# A nanobody against an actinomycete ABM domain protein

The binder covers a surface of an ABM domain-containing protein from Actinomycetes where a charged helix leads through a short loop into a strand. The strand offers backbone hydrogen bonds and hydrophobic side chains, and a small patch near the N-terminus completes the site.

Target sequence: MFALVVKFHLIDANKAEAFDRLVAETVQAIRDHEPGTLVYATHAVEGEPLSRVFYEVYRDRAAFDEHERQPHTRRFLDRRGEFIESFRVEFLAPAAAKGLSA

Starting nanobody: QVQLQESGGGLVQPGGSLRLSCAASGFTLGTMVESWVRQAPGEGREWVSVINPGSGTIYYVDSVKGRFTIARDNVKNTLYLLMDSLKSDDTAVYYCAKILAISYREFKRYWGQGTQVTVSS

Here is the predicted structure of the unmutated complex.
Amino acid sequence: MFALVVKFHLIDANKAEAFDRLVAETVQAIRDHEPGTLVYATHAVEGEPLSRVFYEVYRDRAAFDEHERQPHTRRFLDRRGEFIESFRVEFLAPAAAKGLSA
Amino acid sequence: QVQLQESGGGLVQPGGSLRLSCAASGFTLGTMVESWVRQAPGEGREWVSVINPGSGTIYYVDSVKGRFTIARDNVKNTLYLLMDSLKSDDTAVYYCAKILAISYREFKRYWGQGTQVTVSS
Repeated sequence: MFALVVKFHLIDANKAEAFDRLVAETVQAIRDHEPGTLVYATHAVEGEPLSRVFYEVYRDRAAFDEHERQPHTRRFLDRRGEFIESFRVEFLAPAAAKGLSA
Repeated sequence: QVQLQESGGGLVQPGGSLRLSCAASGFTLGTMVESWVRQAPGEGREWVSVINPGSGTIYYVDSVKGRFTIARDNVKNTLYLLMDSLKSDDTAVYYCAKILAISYREFKRYWGQGTQVTVSS
């Protein structure tokens, strides 16, 4: 399993709305084309209207690399700079879980 | 401490051309996204153009398509905005803005000080 969390800080409310629309399109394409992407969950953050947290789980590193090659992922990575003030990535090692399989 | 500095602004007649440059100083692990943003008096910021250095993918706002060109010199690590067929509506302060890697896990937007572009007869 290959997993990560990303926290985005968005520029302002208008940019956050546009970001959410781009993300919705991207998530739909992930559903349609990425069987190796086990979790791709996006979240608003309570009390932080300009923050978003993504939790991503891939079957393995090859599945992550395949996700990174997809046209919808390339489009997201190319356009997200229009909306983002900063972001931080945490790469995760499995410890204990309910709802995820090995 | 990363600093961005724009240059190349000035006064130009309608129909004229300018080339803006943005130089970066300070240490960074890499450049994620580069952009030009403008703000006219009494208006909000407008994202004029964006380039992703890795893929080379480019965005332009509709009002400048066909007139403005974003480019980068990878050797000098310098961002340019080539502005042709300038109109009075292009009058604004133009800012360079980049998302830079400050560690292998953290990325932040940095802004330049801005350069004034004035289009008038």

All structures and binding effects here are a prediction model's estimates, not measurements. Numbering is sequential along each chain and follows no antibody scheme. Each trial mutates the working design, the best binder so far.

## 1. N52V+F107M+K108N

Binder Asn52 hydrogen-bonds to the backbone of target Leu77 and touches Asp78. Binder Phe107 pairs backbones and packs with target Phe87, while Lys108 rests on target Ser86. The mutations render the binder far less sticky in the prediction. No reliable pose emerges, and the three effects cannot be separated.

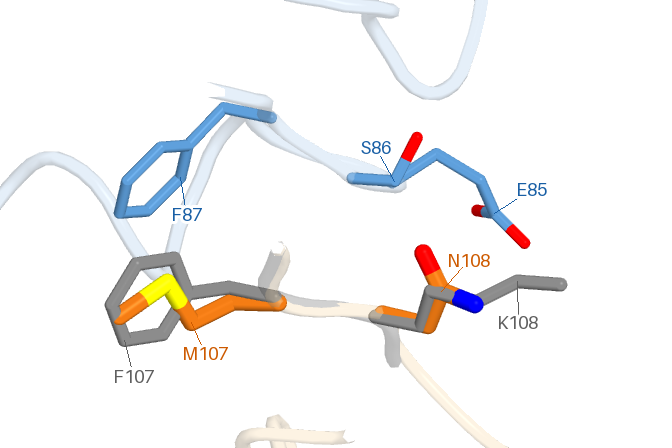
F107M and K108N near target Glu85, Ser86 and Phe87, with old side chains gray, new ones orange and target residues blue. Here and below, any dashes link polar atoms that lie close in one sampled model; the discussion ignores those that don't recur across predictions.

## 2. T57S+R109S

Binder Thr57 hydrogen-bonds to target Asp78. Binder Arg109 bonds to the backbone of target Gly81 and Ile84 and pairs backbones with Glu85. The variant is predicted to be a much worse binder. Its placement is uncertain. Serine is probably too short to replace arginine's bonds, though T57S may contribute.

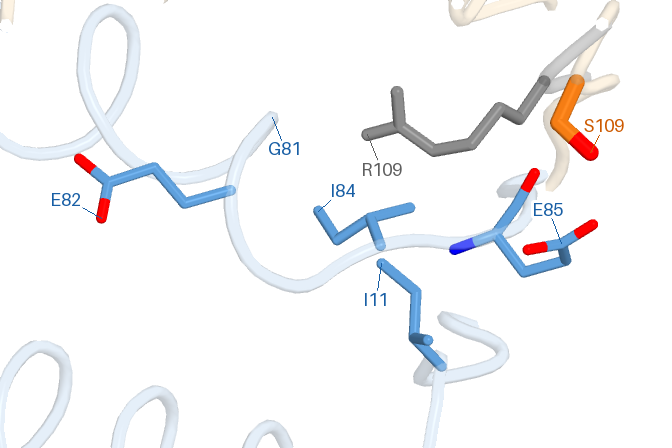
R109S, overlaid on the working design's pose, near target Gly81, Ile84 and Glu85.

## 3. V33A+K108R

Binder Val33, in CDR1, touches target Gly81, and Lys108, in CDR3, touches target Ser86. Predicted affinity goes up, and this becomes the working design. Both new residues keep the same partners, so the contacts do not explain the gain.

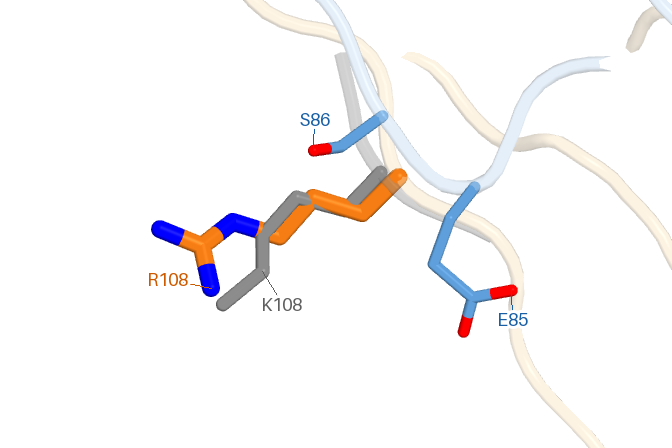
K108R beside target Glu85 and Ser86.

## 4. M32Q

Binder Met32 lies against target Arg80 and Phe87. M32Q makes the modelled binder less sticky. Glutamine only grazes Arg80 and loses Phe87, suggesting that a polar amide suits this spot less than a hydrophobic chain.

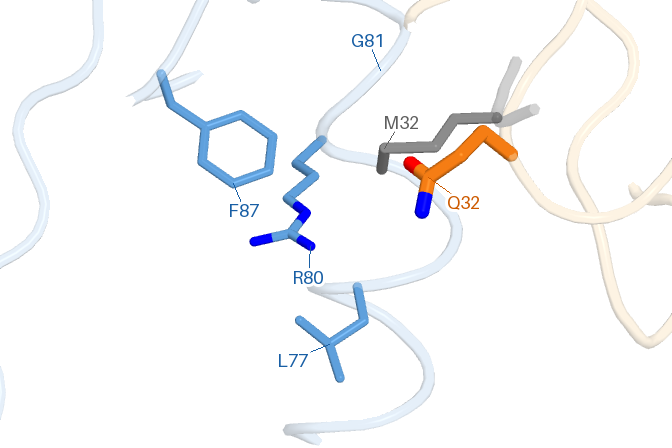
M32Q among target Leu77, Arg80, Gly81 and Phe87.

## 5. G54K+R105E+R108S

Binder Gly54 brushes target Asp78, and Arg108 touches target Ser86. Binder Arg105 pairs backbones with target Val89 and forms a salt bridge with Glu90, close to the like-charged Arg88. The computed result is a far worse binder, with no dependable pose. Glutamate might repel target Glu90, but that mutation is not isolated.

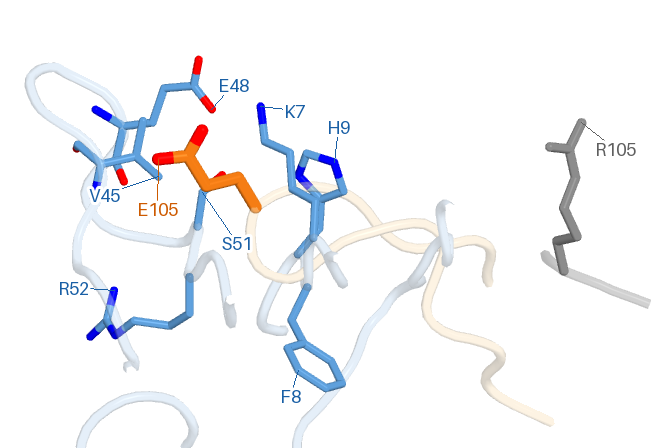
R105E, overlaid on the working design's pose, with target residues including Lys7, His9, Glu48 and Arg52.

## 6. R105K+R109Y

Binder Arg105 bridges to target Glu90, while Arg109 holds the target backbone at Gly81 and Ile84. Predicted affinity falls sharply, and the complex cannot be placed with confidence. Lysine preserves the charge, so the tyrosine seems the likelier cause.

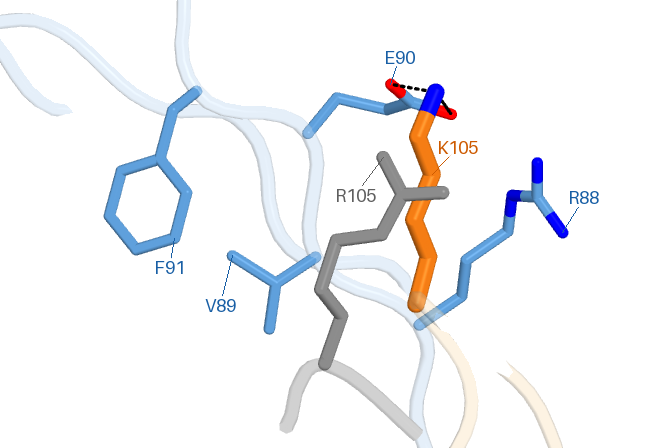
R105K beside target Arg88, Val89, Glu90 and Phe91.

## 7. N52Q+P53A+R108Q

Binder Asn52 touches target Asp78, Pro53 has no steady partner, and Arg108 touches target Ser86. Together the mutations leave the binder less sticky in the model. Gln52 now meets target Arg79 and Glu82, Ala53 remains unengaged, and Gln108 keeps target Ser86. Binder Met32 loses target Arg80, so a changed fit along the helix may be responsible.

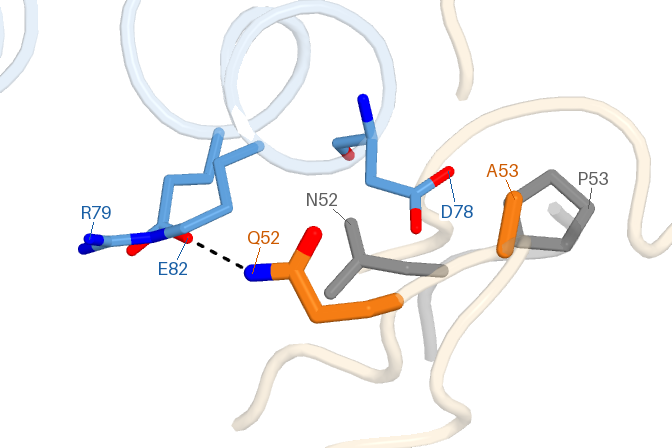
N52Q and P53A near target Asp78, Arg79 and Glu82.

## 8. F107A

Binder Phe107 meets target Phe87 through packing and a backbone hydrogen bond. F107A is predicted to give a better binder and is carried forward. Alanine keeps both interactions, so the ring appears dispensable. Binder Asn52 and Ile99 gain contact with target Glu82 and Glu85 respectively, while Met32 loses target Arg80. Less bulk may let the binder settle differently.

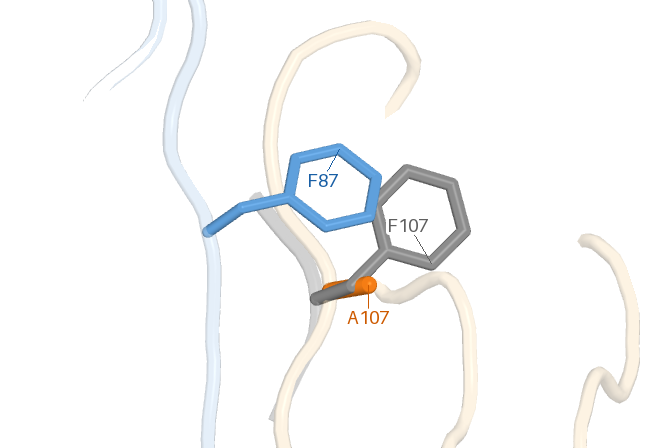
F107A opposite target Phe87.

## 9. M32Y+V50Q+R109E

Binder Met32 touches target Phe87, Val50 skims target Glu82, and Arg109 bonds to the target backbone. Computed affinity drops steeply, leaving no trustworthy pose. Glutamate cannot donate arginine's hydrogen bonds and would sit near target Glu82 and Glu85, a plausible cause among the three changes.

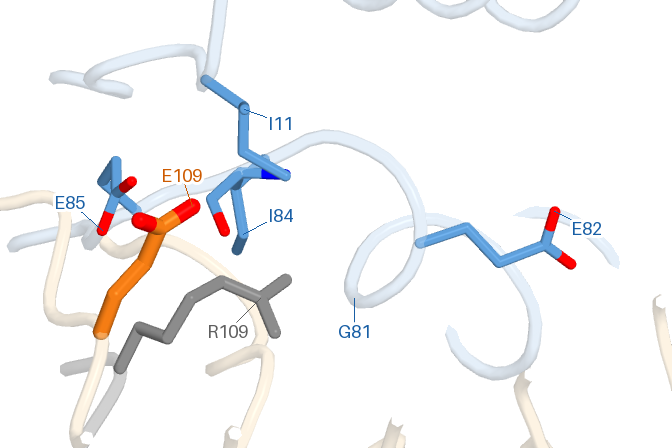
R109E, overlaid on the working design's pose, near target Gly81, Glu82, Ile84 and Glu85.

## 10. M32L+I99L+R105G

Binder Met32 touches target Phe87, and Ile99 touches target Ile84 and Glu85. Binder Arg105 lies against target Val89 and Phe91 while bridging to Glu90. The modelled binder becomes much less sticky. Gly105 retains only the backbone bond to target Val89, Leu32 merely grazes target Arg80, and Leu99 keeps only target Ile84. Thinner side-chain contact probably accounts for the loss.

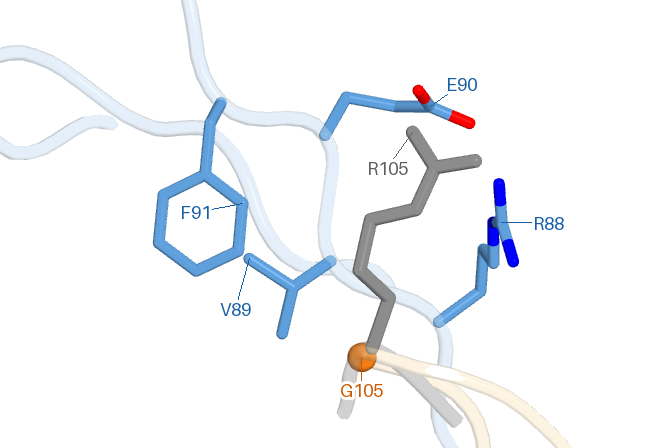
R105G beside target Arg88, Val89, Glu90 and Phe91.

## 11. M32L+I99L+R105N

Binder Met32 again starts on target Phe87, Ile99 on target Ile84 and Glu85, and Arg105 along target Arg88 to Phe91. The prediction is a better binder, and all three mutations enter the working design.

Asn105 keeps the backbone pairing and packing with target Val89 and adds a side-chain hydrogen bond to its backbone. The salt bridge goes, but so does the like charge beside target Arg88. Both leucines reach target Arg80, with Leu32 also on target Phe87 and Leu99 on target Ile84. Binder Asn52 trades target Glu82 for a hydrogen bond to Asp78. Only position 105 differs from trial 10, so asparagine clearly outperforms glycine here, while the leucines' own contribution is unresolved.

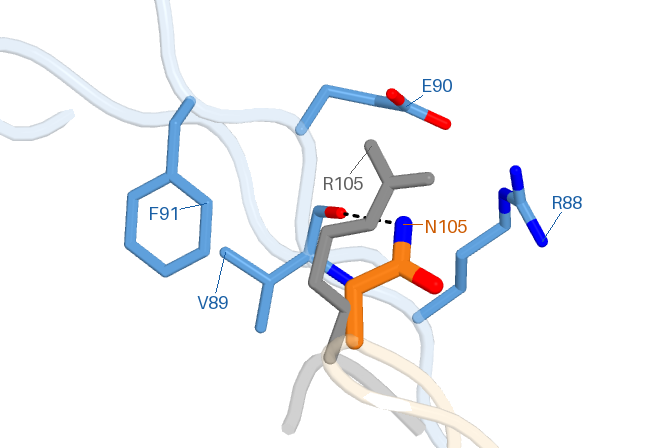
R105N beside target Arg88, Val89, Glu90 and Phe91.

## 12. R108A+R109K

Binder Arg108 touches target Ser86, and Arg109 bonds to target Gly81, Ile84 and Glu85. Predicted affinity goes far down, with no convincing pose. Positive charge alone may be insufficient at 109, although R108A clouds that reading.

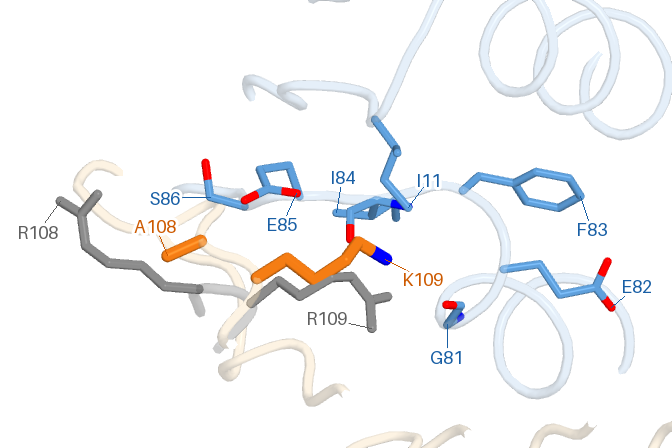
R108A and R109K, overlaid on the working design's pose, near target Ile11 and Gly81 through Ser86.

## 13. R109L

The side chain of binder Arg109 reaches the backbone of target Gly81 and Ile84. R109L alone renders the binder far less sticky in the prediction. Leucine touches target Ile11 and keeps the pairing with Glu85, but the side-chain hydrogen bonds vanish, and binder Leu32 loses target Arg80 and Phe87. Hydrophobic contact apparently cannot replace the guanidinium group at the helix end.

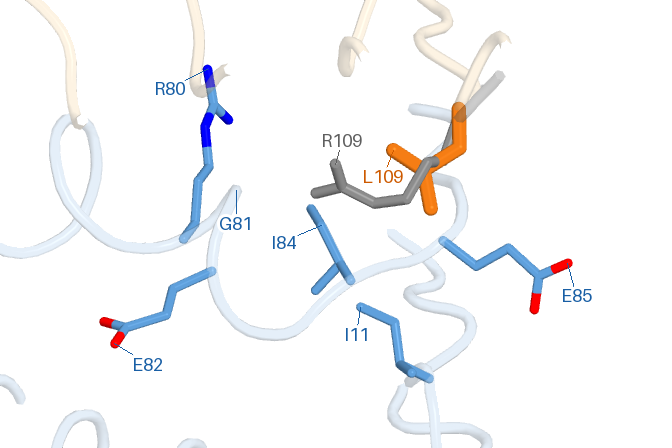
R109L among target Ile11, Gly81, Ile84 and Glu85.

## 14. N105G+A107G

Binder Asn105 and Ala107 bond and pack with target Val89 and Phe87 respectively. This variant is expected to be a worse binder. Both backbone pairings survive, but the packing and asparagine's extra bond disappear. The glycines may also make CDR3 costlier to hold in shape.

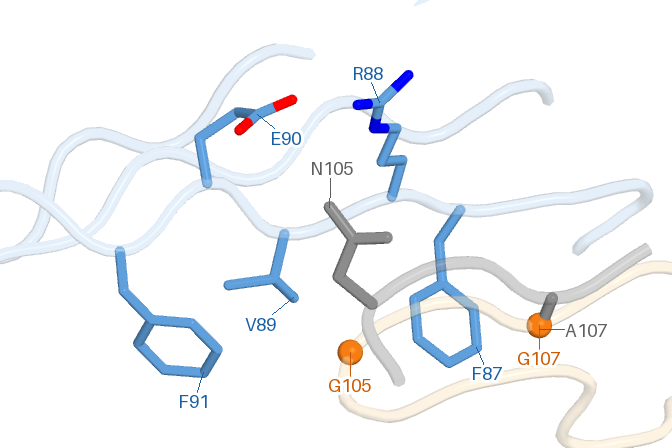
N105G and A107G along target Phe87 through Phe91.

## 15. R109F

Binder Arg109 bonds to target Gly81 and Ile84 and lies against Glu85. Modelled affinity drops greatly. The ring contacts target Arg80, Gly81 and Ile84, and the backbone pairing persists, but the pose shifts, separating binder Leu32 from its partners and Trp47 from target Ile11. As with leucine, missing hydrogen-bond donors are the likely reason.

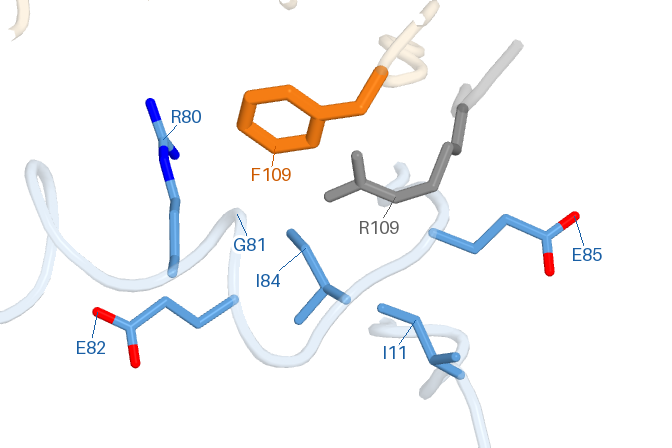
R109F among target Arg80, Gly81, Ile84 and Glu85.

## 16. L32Y+Y59F+A107G

Binder Leu32 touches target Arg80 and Phe87, Tyr59 touches target Asp78 and Arg79, and Ala107 faces target Phe87. The modelled binder is about as sticky as before, and the working design stands. Tyr32 keeps both partners, Phe59 keeps only target Arg79, and Gly107 only its backbone bond. The changes may each be mild or may offset one another.

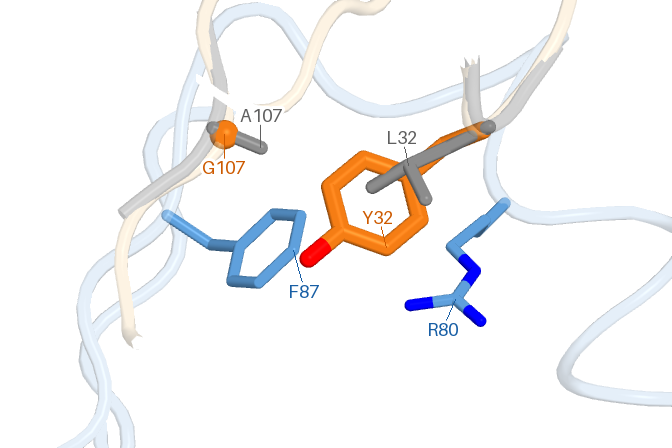
L32Y and A107G near target Arg80 and Phe87.

## 17. T57N

Binder Thr57, in CDR2, touches and hydrogen-bonds to target Asp78. T57N is predicted to be a roughly neutral change and is not kept. Asparagine makes the same contacts, suggesting that either small polar side chain serves. Binder Trp47 gains contacts with target Gly81 and Glu82 without evident benefit.

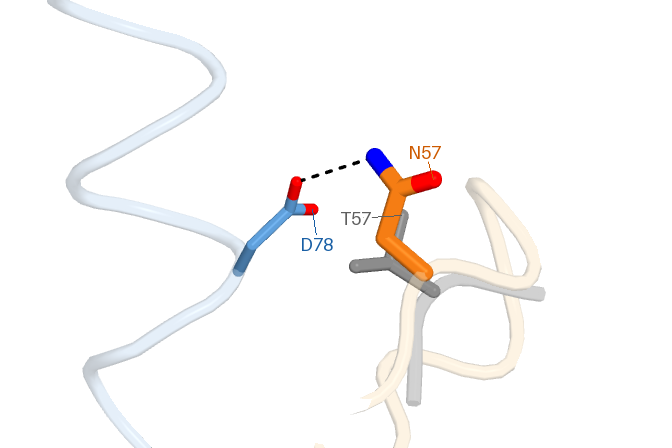
T57N beside target Asp78.

## 18. N105G+A107Y+R108Q

Binder Asn105, Ala107 and Arg108 rest on target Val89, Phe87 and Ser86 respectively. Predicted affinity goes down sharply. Tyr107 and Gln108 keep their partners, but Gly105 holds only its backbone bond, and binder Leu32 loses target Arg80 and Phe87. Earlier trials make both glycine at 105 and bulk at 107 plausible causes.

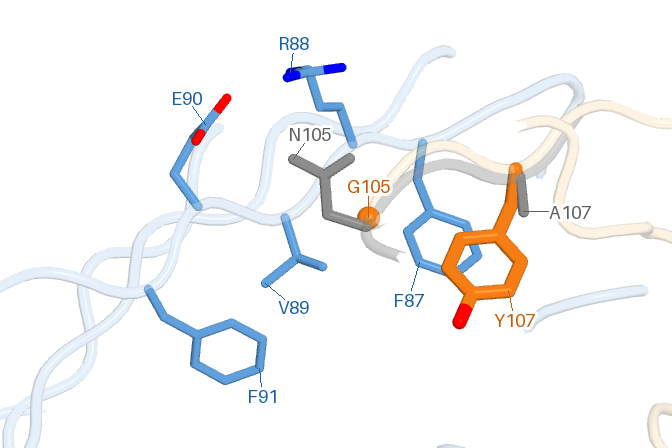
N105G and A107Y along target Phe87 through Phe91.

## The resulting design

The best design comes from trial 11. It carries M32L+V33A+I99L+R105N+F107A+K108R, has a confidently modelled interface, and is predicted to bind far better than the start.

Final sequence: QVQLQESGGGLVQPGGSLRLSCAASGFTLGTLAESWVRQAPGEGREWVSVINPGSGTIYYVDSVKGRFTIARDNVKNTLYLLMDSLKSDDTAVYYCAKLLAISYNEARRYWGQGTQVTVSS

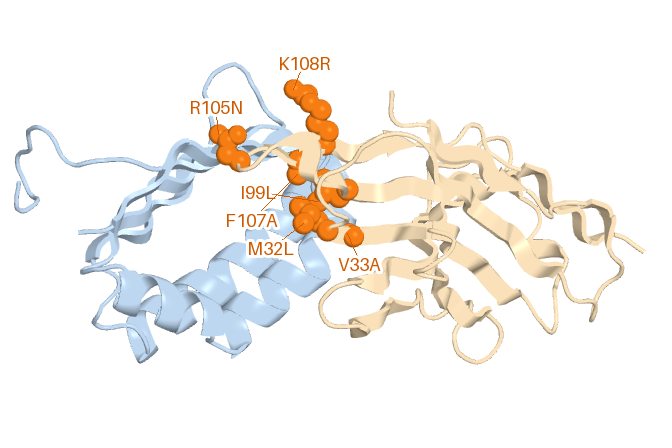
The whole final complex, with the target pale blue, the binder pale orange and side chains that differ from the start as orange spheres.

## What this target wants

The predictions favor a CDR3 that pairs with the target strand, joining binder positions 105, 107 and 109 to the backbones of target Val89, Phe87 and Glu85. Arginine is favored at 109, probably because it also donates hydrogen bonds at the helix end. Alanine is preferred to phenylalanine at 107, and asparagine suits 105. Between them, binder Arg108 rests on target Ser86, and the untested Glu106 forms a salt bridge with target Arg88.

Beside the strand, the favored design has hydrophobic side chains at binder 32 and 99 covering target Arg80, Ile84 and Phe87. Small polar residues at binder 52, 55 and 57 hydrogen-bond to target Asp78, and framework Trp47 covers target Ile11 and Lys15.

The predictions disfavor glutamine at binder 32, glycine at 105 and, above all, replacing Arg109: every variant lacking it fares far worse.